Target, an anti-anti-sigma factor from Nocardioides: MTTSVHTLSDVGATGDADGATIRLVGSFDARCTAEVRDALHALLAEHRTVVVDLAEVHGVDLTALRVLAAASHQAQREGHHVVLRGCGPAVRRLLHLSHLIRAVEVERVAVPA

Starting minibinder, 71 residues: SGFTEEEYEIIDEIDDIVHKKTLKYLDENGLSFDSYDSINAIFFKEYSKENGLTKLYEKAIKEFKKFMKEN

Co-folded model of the target and the binder:
Amino acid sequence: MTTSVHTLSDVGATGDADGATIRLVGSFDARCTAEVRDALHALLAEHRTVVVDLAEVHGVDLTALRVLAAASHQAQREGHHVVLRGCGPAVRRLLHLSHLIRAVEVERVAVPA
Amino acid sequence: SGFTEEEYEIIDEIDDIVHKKTLKYLDENGLSFDSYDSINAIFFKEYSKENGLTKLYEKAIKEFKKFMKEN
């Protein structure tokens, strides 16, 4: 399945009125990491907070999650935020098992354990 | 998942402590985030062994390998 990347400019994903959202669909893996990185870079140049919406992602690999973690770290160094929304079970398991859960910023909503 | 709720809580606590130590190490040594995984793994192992959590650490390694084999 090919991952589609959709860019949205939206209000208040983290309470920031000038936030933007990138929505990922399908498999988020090494095949689309360059596209995702470029989209994040472009949005972070214009917005303090960028939300990565993973609600429609059903597959993920470690390389893709590392791209998000690296982008989150770099954004924080520049006073920006990359926030993950809608992490499904597969994404959450890999984040925990790979010990990347603290290297990313997950949106603070009620999330099933 | 192969972890109890108590085991998850302990792992989360270790991850929080070790993550902060890892980032500090990267900053102090001028290392990029490319070094995060290897350094974080070392600190996770060290913290676990120093605090009597070797069995939990070994279980965490087993569960990661199991997940990667299945996926």

The site includes the target's helical residues R66, A69, A70 and H73, and a stretch from R93 to A103 that mixes leucines and arginines around a loop residue, H99. All structures and binding outcomes here are computed predictions, and none comes from an experiment. Each candidate makes swaps in the template, the best binder so far.

## Candidate 1

What does D15E+F67L, in binder helices 1 and 3, do?

Prediction: The pair is predicted to impair binding. The longer glutamate hydrogen-bonds to target H96 instead of H99, while the smaller leucine keeps target R93 and L94 but loses L97. Either change could be responsible.

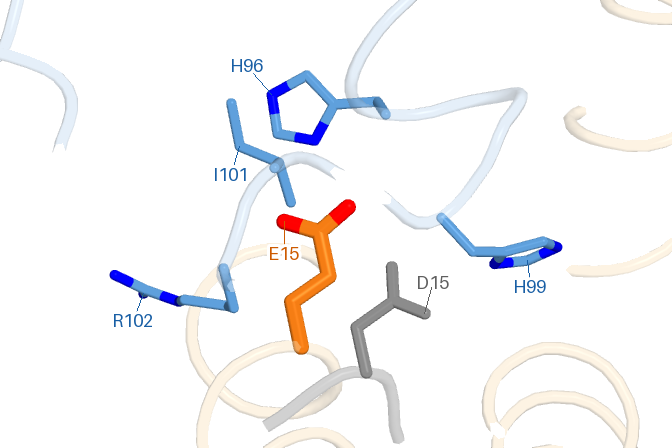
D15E near target H96, H99, I101 and R102, with the old side chain gray, the new orange and target residues blue. Only one of the repeated predictions is pictured each time, with dashes for its possible hydrogen bonds; the text goes by what most predictions agree on, which may be fewer bonds.

## Candidate 2

How does D37A in helix 2 fare?

Prediction: Binding is expected to be impaired. Alanine gives up the salt bridge to target R66 and only grazes R66, S98 and L100, so it probably offers too little in exchange.

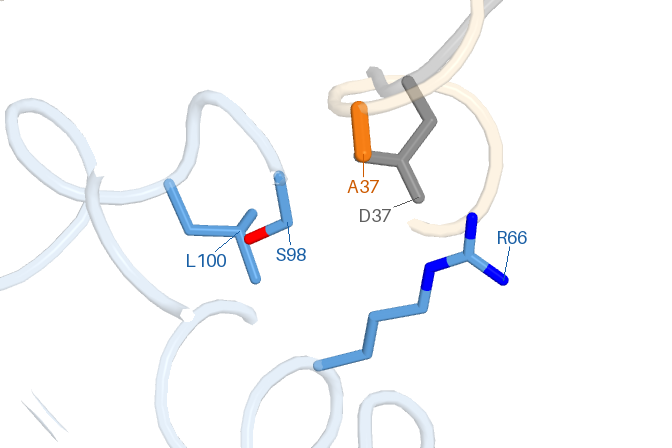
D37A with target R66, S98 and L100.

## Candidate 3

What follows from H19M in helix 1?

Prediction: This swap is predicted to impair binding. Methionine still lies against target R102 and A103, but histidine's hydrogen bond to the R102 backbone disappears, which may be part of the cost.

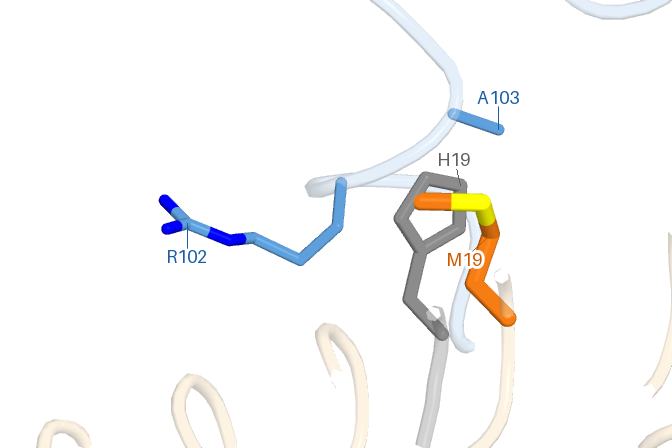
H19M beside target R102 and A103.

## Candidate 4

How does D12Q+D15E, both in helix 1, compare?

Prediction: A large impairment of binding is predicted. In the template, D12 makes a backbone hydrogen bond with target R102, and D15 bonds to target H99. The candidate cannot be placed reliably on the target, so its contacts offer no explanation.

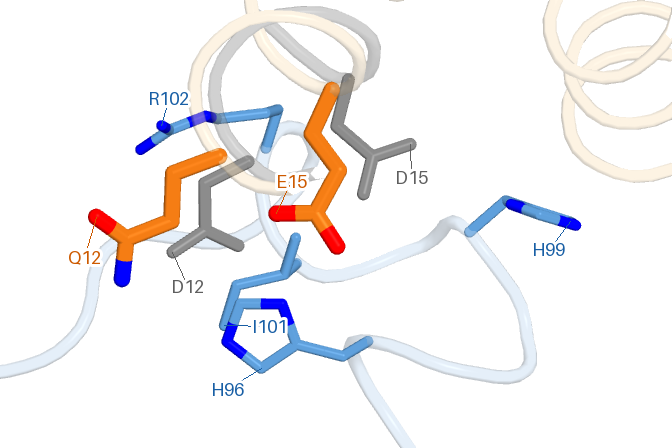
D12Q+D15E with target H96, H99, I101 and R102.

## Candidate 5

What about D16E+F33Y, in helices 1 and 2?

Prediction: Together they are predicted to impair binding. Glutamate still touches target R102 but loses the salt bridge, while tyrosine keeps phenylalanine's contacts with target A69, A70 and H73. The acid's length may matter, though neither swap is tested alone.

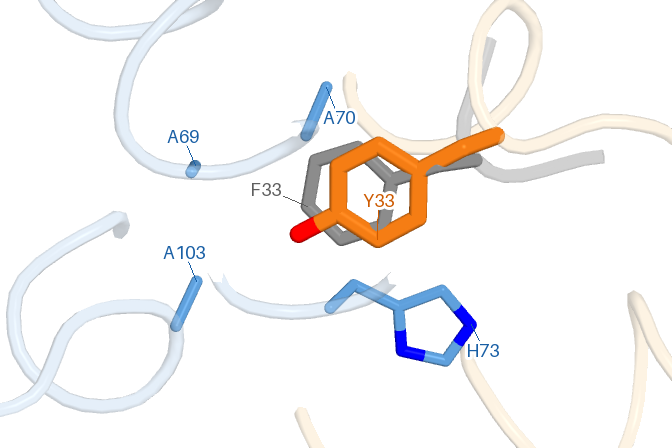
F33Y with target A69, A70, H73 and A103.

## Candidate 6

What happens with H19E in helix 1?

Prediction: It impairs modelled binding. Glutamate keeps the hydrogen bond to the target's R102 backbone but trades contact with A103 for H99, and binder D15 stops packing against H99. That bond alone apparently cannot replace histidine's fit.

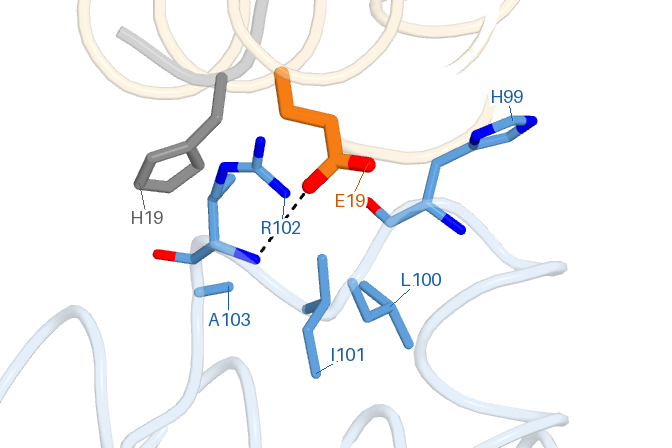
H19E among target H99, L100, I101, R102 and A103.

## Candidate 7

How does E63Y in helix 3 perform?

Prediction: Impaired binding is expected. Tyrosine rests against target L97, which glutamate only brushes. The added contact does not explain the result.

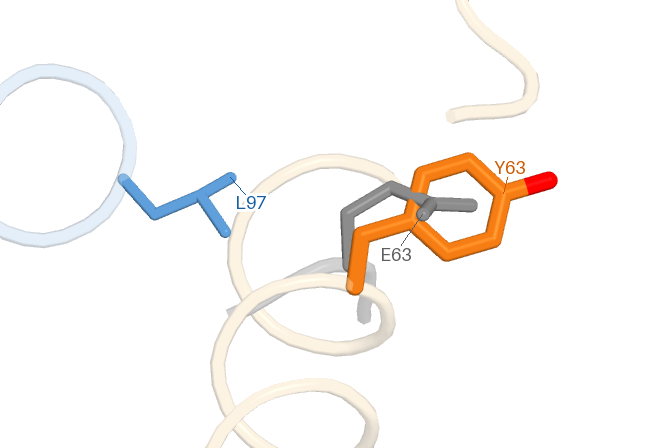
E63Y beside target L97.

## Candidate 8

What comes of D37F+I42K, both in helix 2?

Prediction: The pair is predicted to improve binding and enters the template. Phenylalanine replaces the salt bridge to target R66 with packing against R66 and L100. A ring can cover leucine and arginine's hydrocarbon stem, plausibly repaying the lost bridge as alanine could not. Binder position 42 has no lasting target contact before or after, but its contribution cannot be separated.

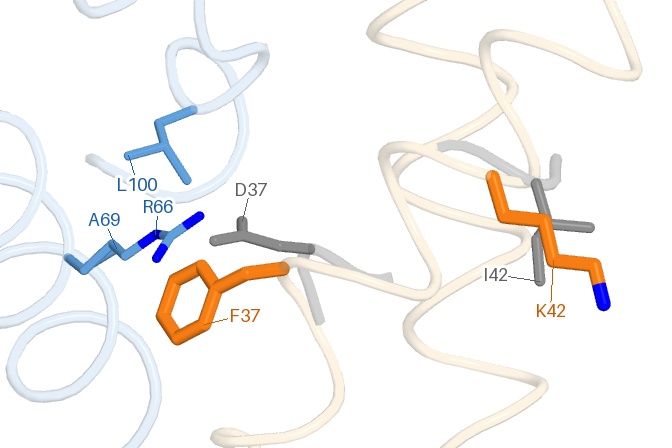
D37F+I42K with target R66, A69 and L100.

## Candidate 9

What does S1L, in the binder's opening loop, change?

Prediction: It is predicted to impair binding. Serine scarcely reaches target R93, whereas the leucine residue makes a backbone hydrogen bond with it. The contacts leave this loss unexplained.

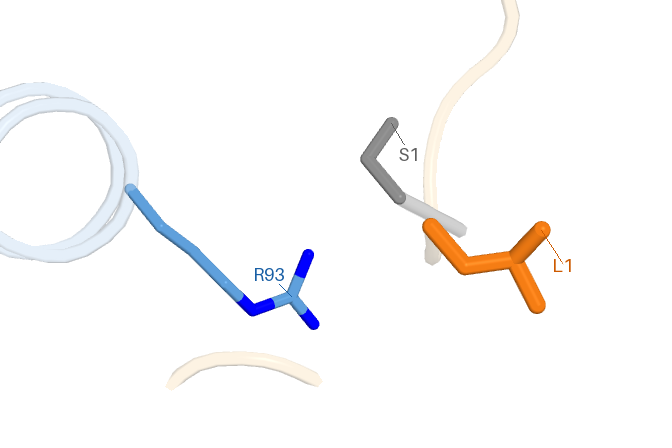
S1L near target R93.

## Candidate 10

How does H19N+D27E in helix 1 fare?

Prediction: Computed binding is greatly impaired. Asparagine hydrogen-bonds to the target backbone at H99 and R102 but loses A103, and binder Y36 replaces binder N40 in bonding to the H99 backbone. Binder position 27 loses its faint touch on target R77. The rearranged bonds may fit poorly, but neither swap is isolated.

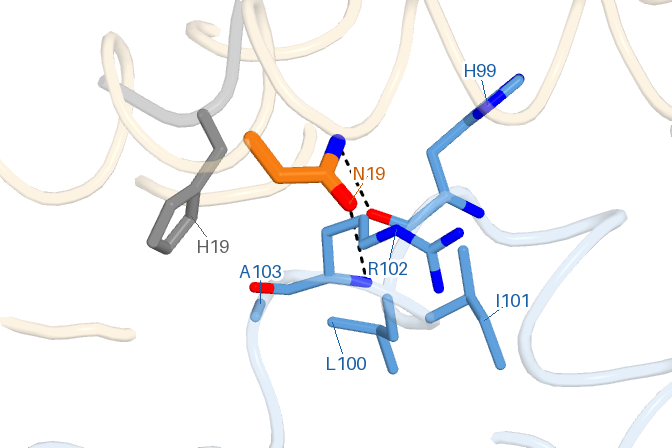
H19N with target H99, L100, I101, R102 and A103.

## Candidate 11

What is the effect of A60D in helix 3?

Prediction: The swap is predicted to improve binding and is carried forward. Alanine merely skims target L97, while aspartate hydrogen-bonds to target H99, probably giving that histidine a useful polar partner. Elsewhere, binder D12 gains a salt bridge to target R102, and binder F37 exchanges target L100 for L62 and S98.

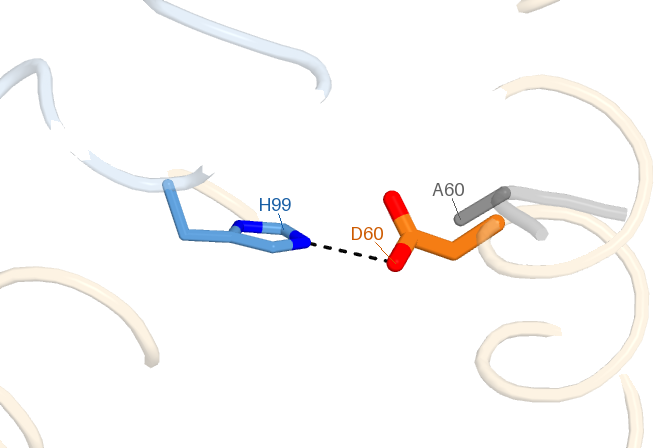
A60D beside target H99.

## Candidate 12

What about D27E+E63I, in helices 1 and 3?

Prediction: Improved binding is predicted, and both swaps join the template. Binder E63, which by now forms a salt bridge with target R93, gives way to an isoleucine nestled against target L97. Binder E27 again lacks a persistent contact. A compact aliphatic group may suit L97 better than tyrosine does, although the template and accompanying swap also differ.

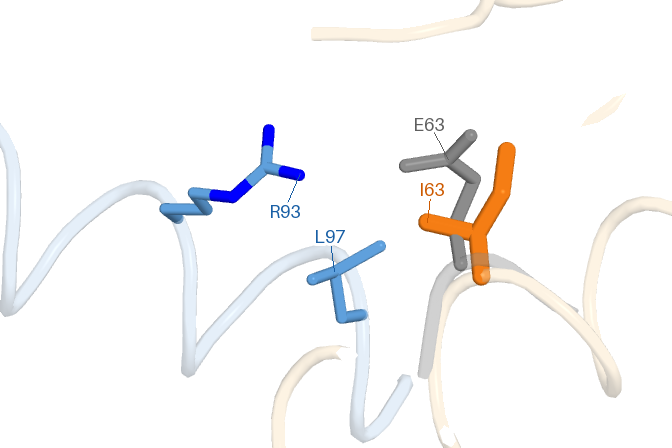
E63I with target R93 and L97.

## Candidate 13

What follows from S35D in helix 2?

Prediction: Modelled binding is about unchanged, so the template stays. Neither residue holds a contact with the target, which probably explains why the added charge matters little.

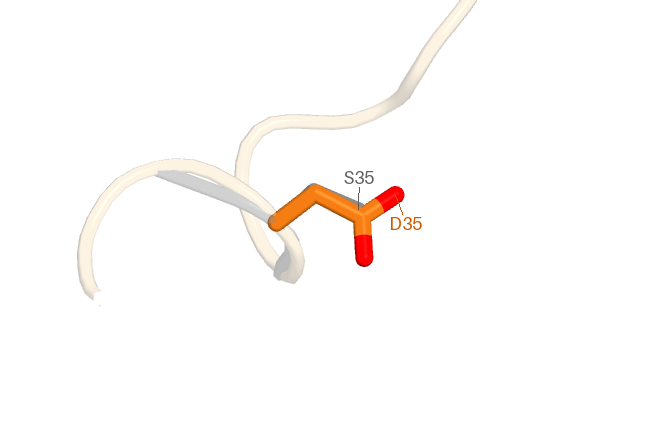
S35D, with no target residue near enough to draw.

## Candidate 14

How does I11Y+Y36L, in helices 1 and 2, compare?

Prediction: The pair is predicted to impair binding severely. In the template, I11 grazes target H99 and Y36 covers target L100 and A103. Crowding at the first position or lost packing at the second is conceivable, but the modelled complex is too uncertain to tell.

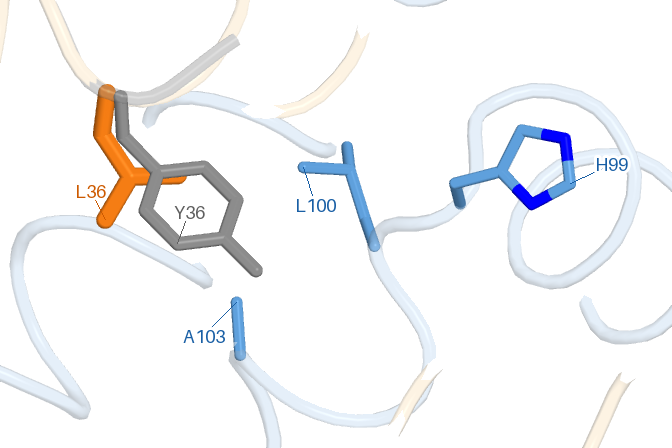
Y36L with target H99, L100 and A103.

## Candidate 15

What does H19D+F33Y, in helices 1 and 2, do?

Prediction: These swaps impair predicted binding. Aspartate still touches target R102 but loses both the hydrogen bond to its backbone and contact with A103. Binder D12 also loses its backbone hydrogen bond with R102. Tyrosine again preserves the contacts with target A69, A70 and H73, so suspicion falls on H19D, without proof.

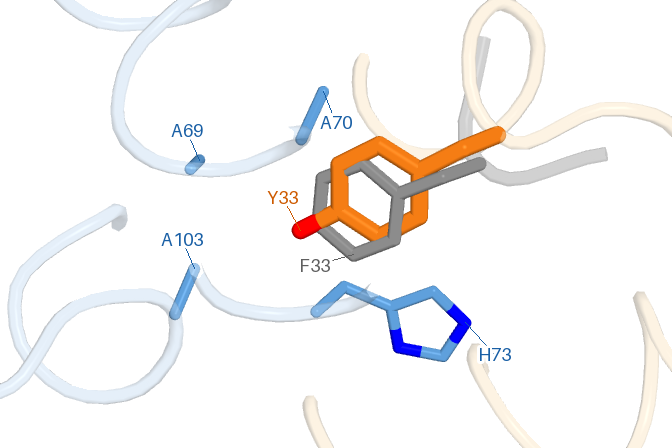
F33Y near target A69, A70, H73 and A103.

## Candidate 16

What happens with Y8K in helix 1?

Prediction: Binding is expected to stay much the same, and the swap is not kept. Neither side chain steadily engages the target.

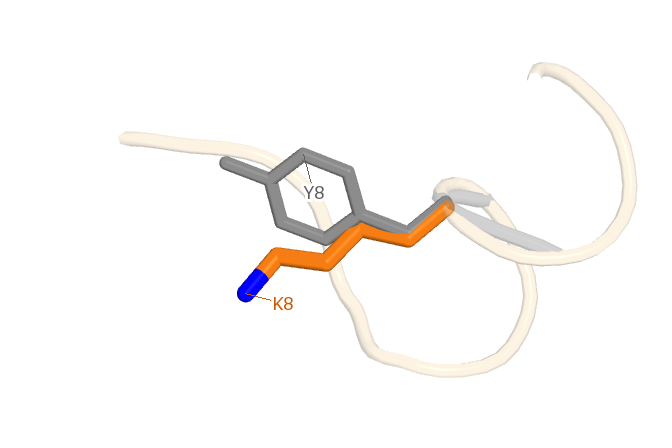
Y8K, with no target residue close enough to show.

## What the predictions favor

The best design is candidate 12, which carries D27E+D37F+I42K+A60D+E63I and is predicted to bind far better than the start.

Its sequence: SGFTEEEYEIIDEIDDIVHKKTLKYLEENGLSFDSYFSINAKFFKEYSKENGLTKLYEKDIKIFKKFMKEN

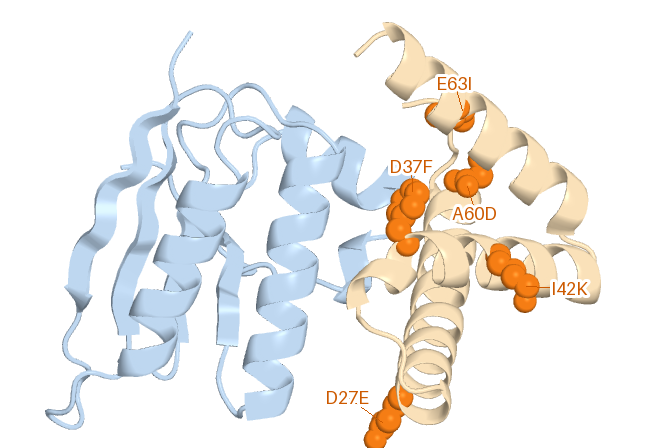
The whole final complex, with the target pale blue, the binder pale orange and side chains that differ from the start as orange spheres.

The predictions favor closely fitted polar partners for target H99 and R102. Binder D12 and D16 form salt bridges with R102, and binder H19 bonds to its backbone. Binder D15 and D60 hydrogen-bond to H99, while binder N40 holds its backbone and F44 lies against it.

Around this center, they favor nonpolar side chains. Binder F33 covers target A69, A70 and H73, binder Y36 covers target L100 and A103, and binder F37 meets target L62, R66 and S98. Binder I63, F64 and F67 gather around target L97.

They argue against replacing binder H19, or placing alanine at 37, tyrosine at 63 or leucine at 1. Evidence from paired swaps also discourages lengthening binder D12, D15 or D16, putting tyrosine at 11 or 33, and shrinking Y36 or F67 to leucine. Binder positions 8 and 35 tolerate the charges tried. An extra contact alone does not ensure better predicted binding, and shape appears to matter alongside chemistry.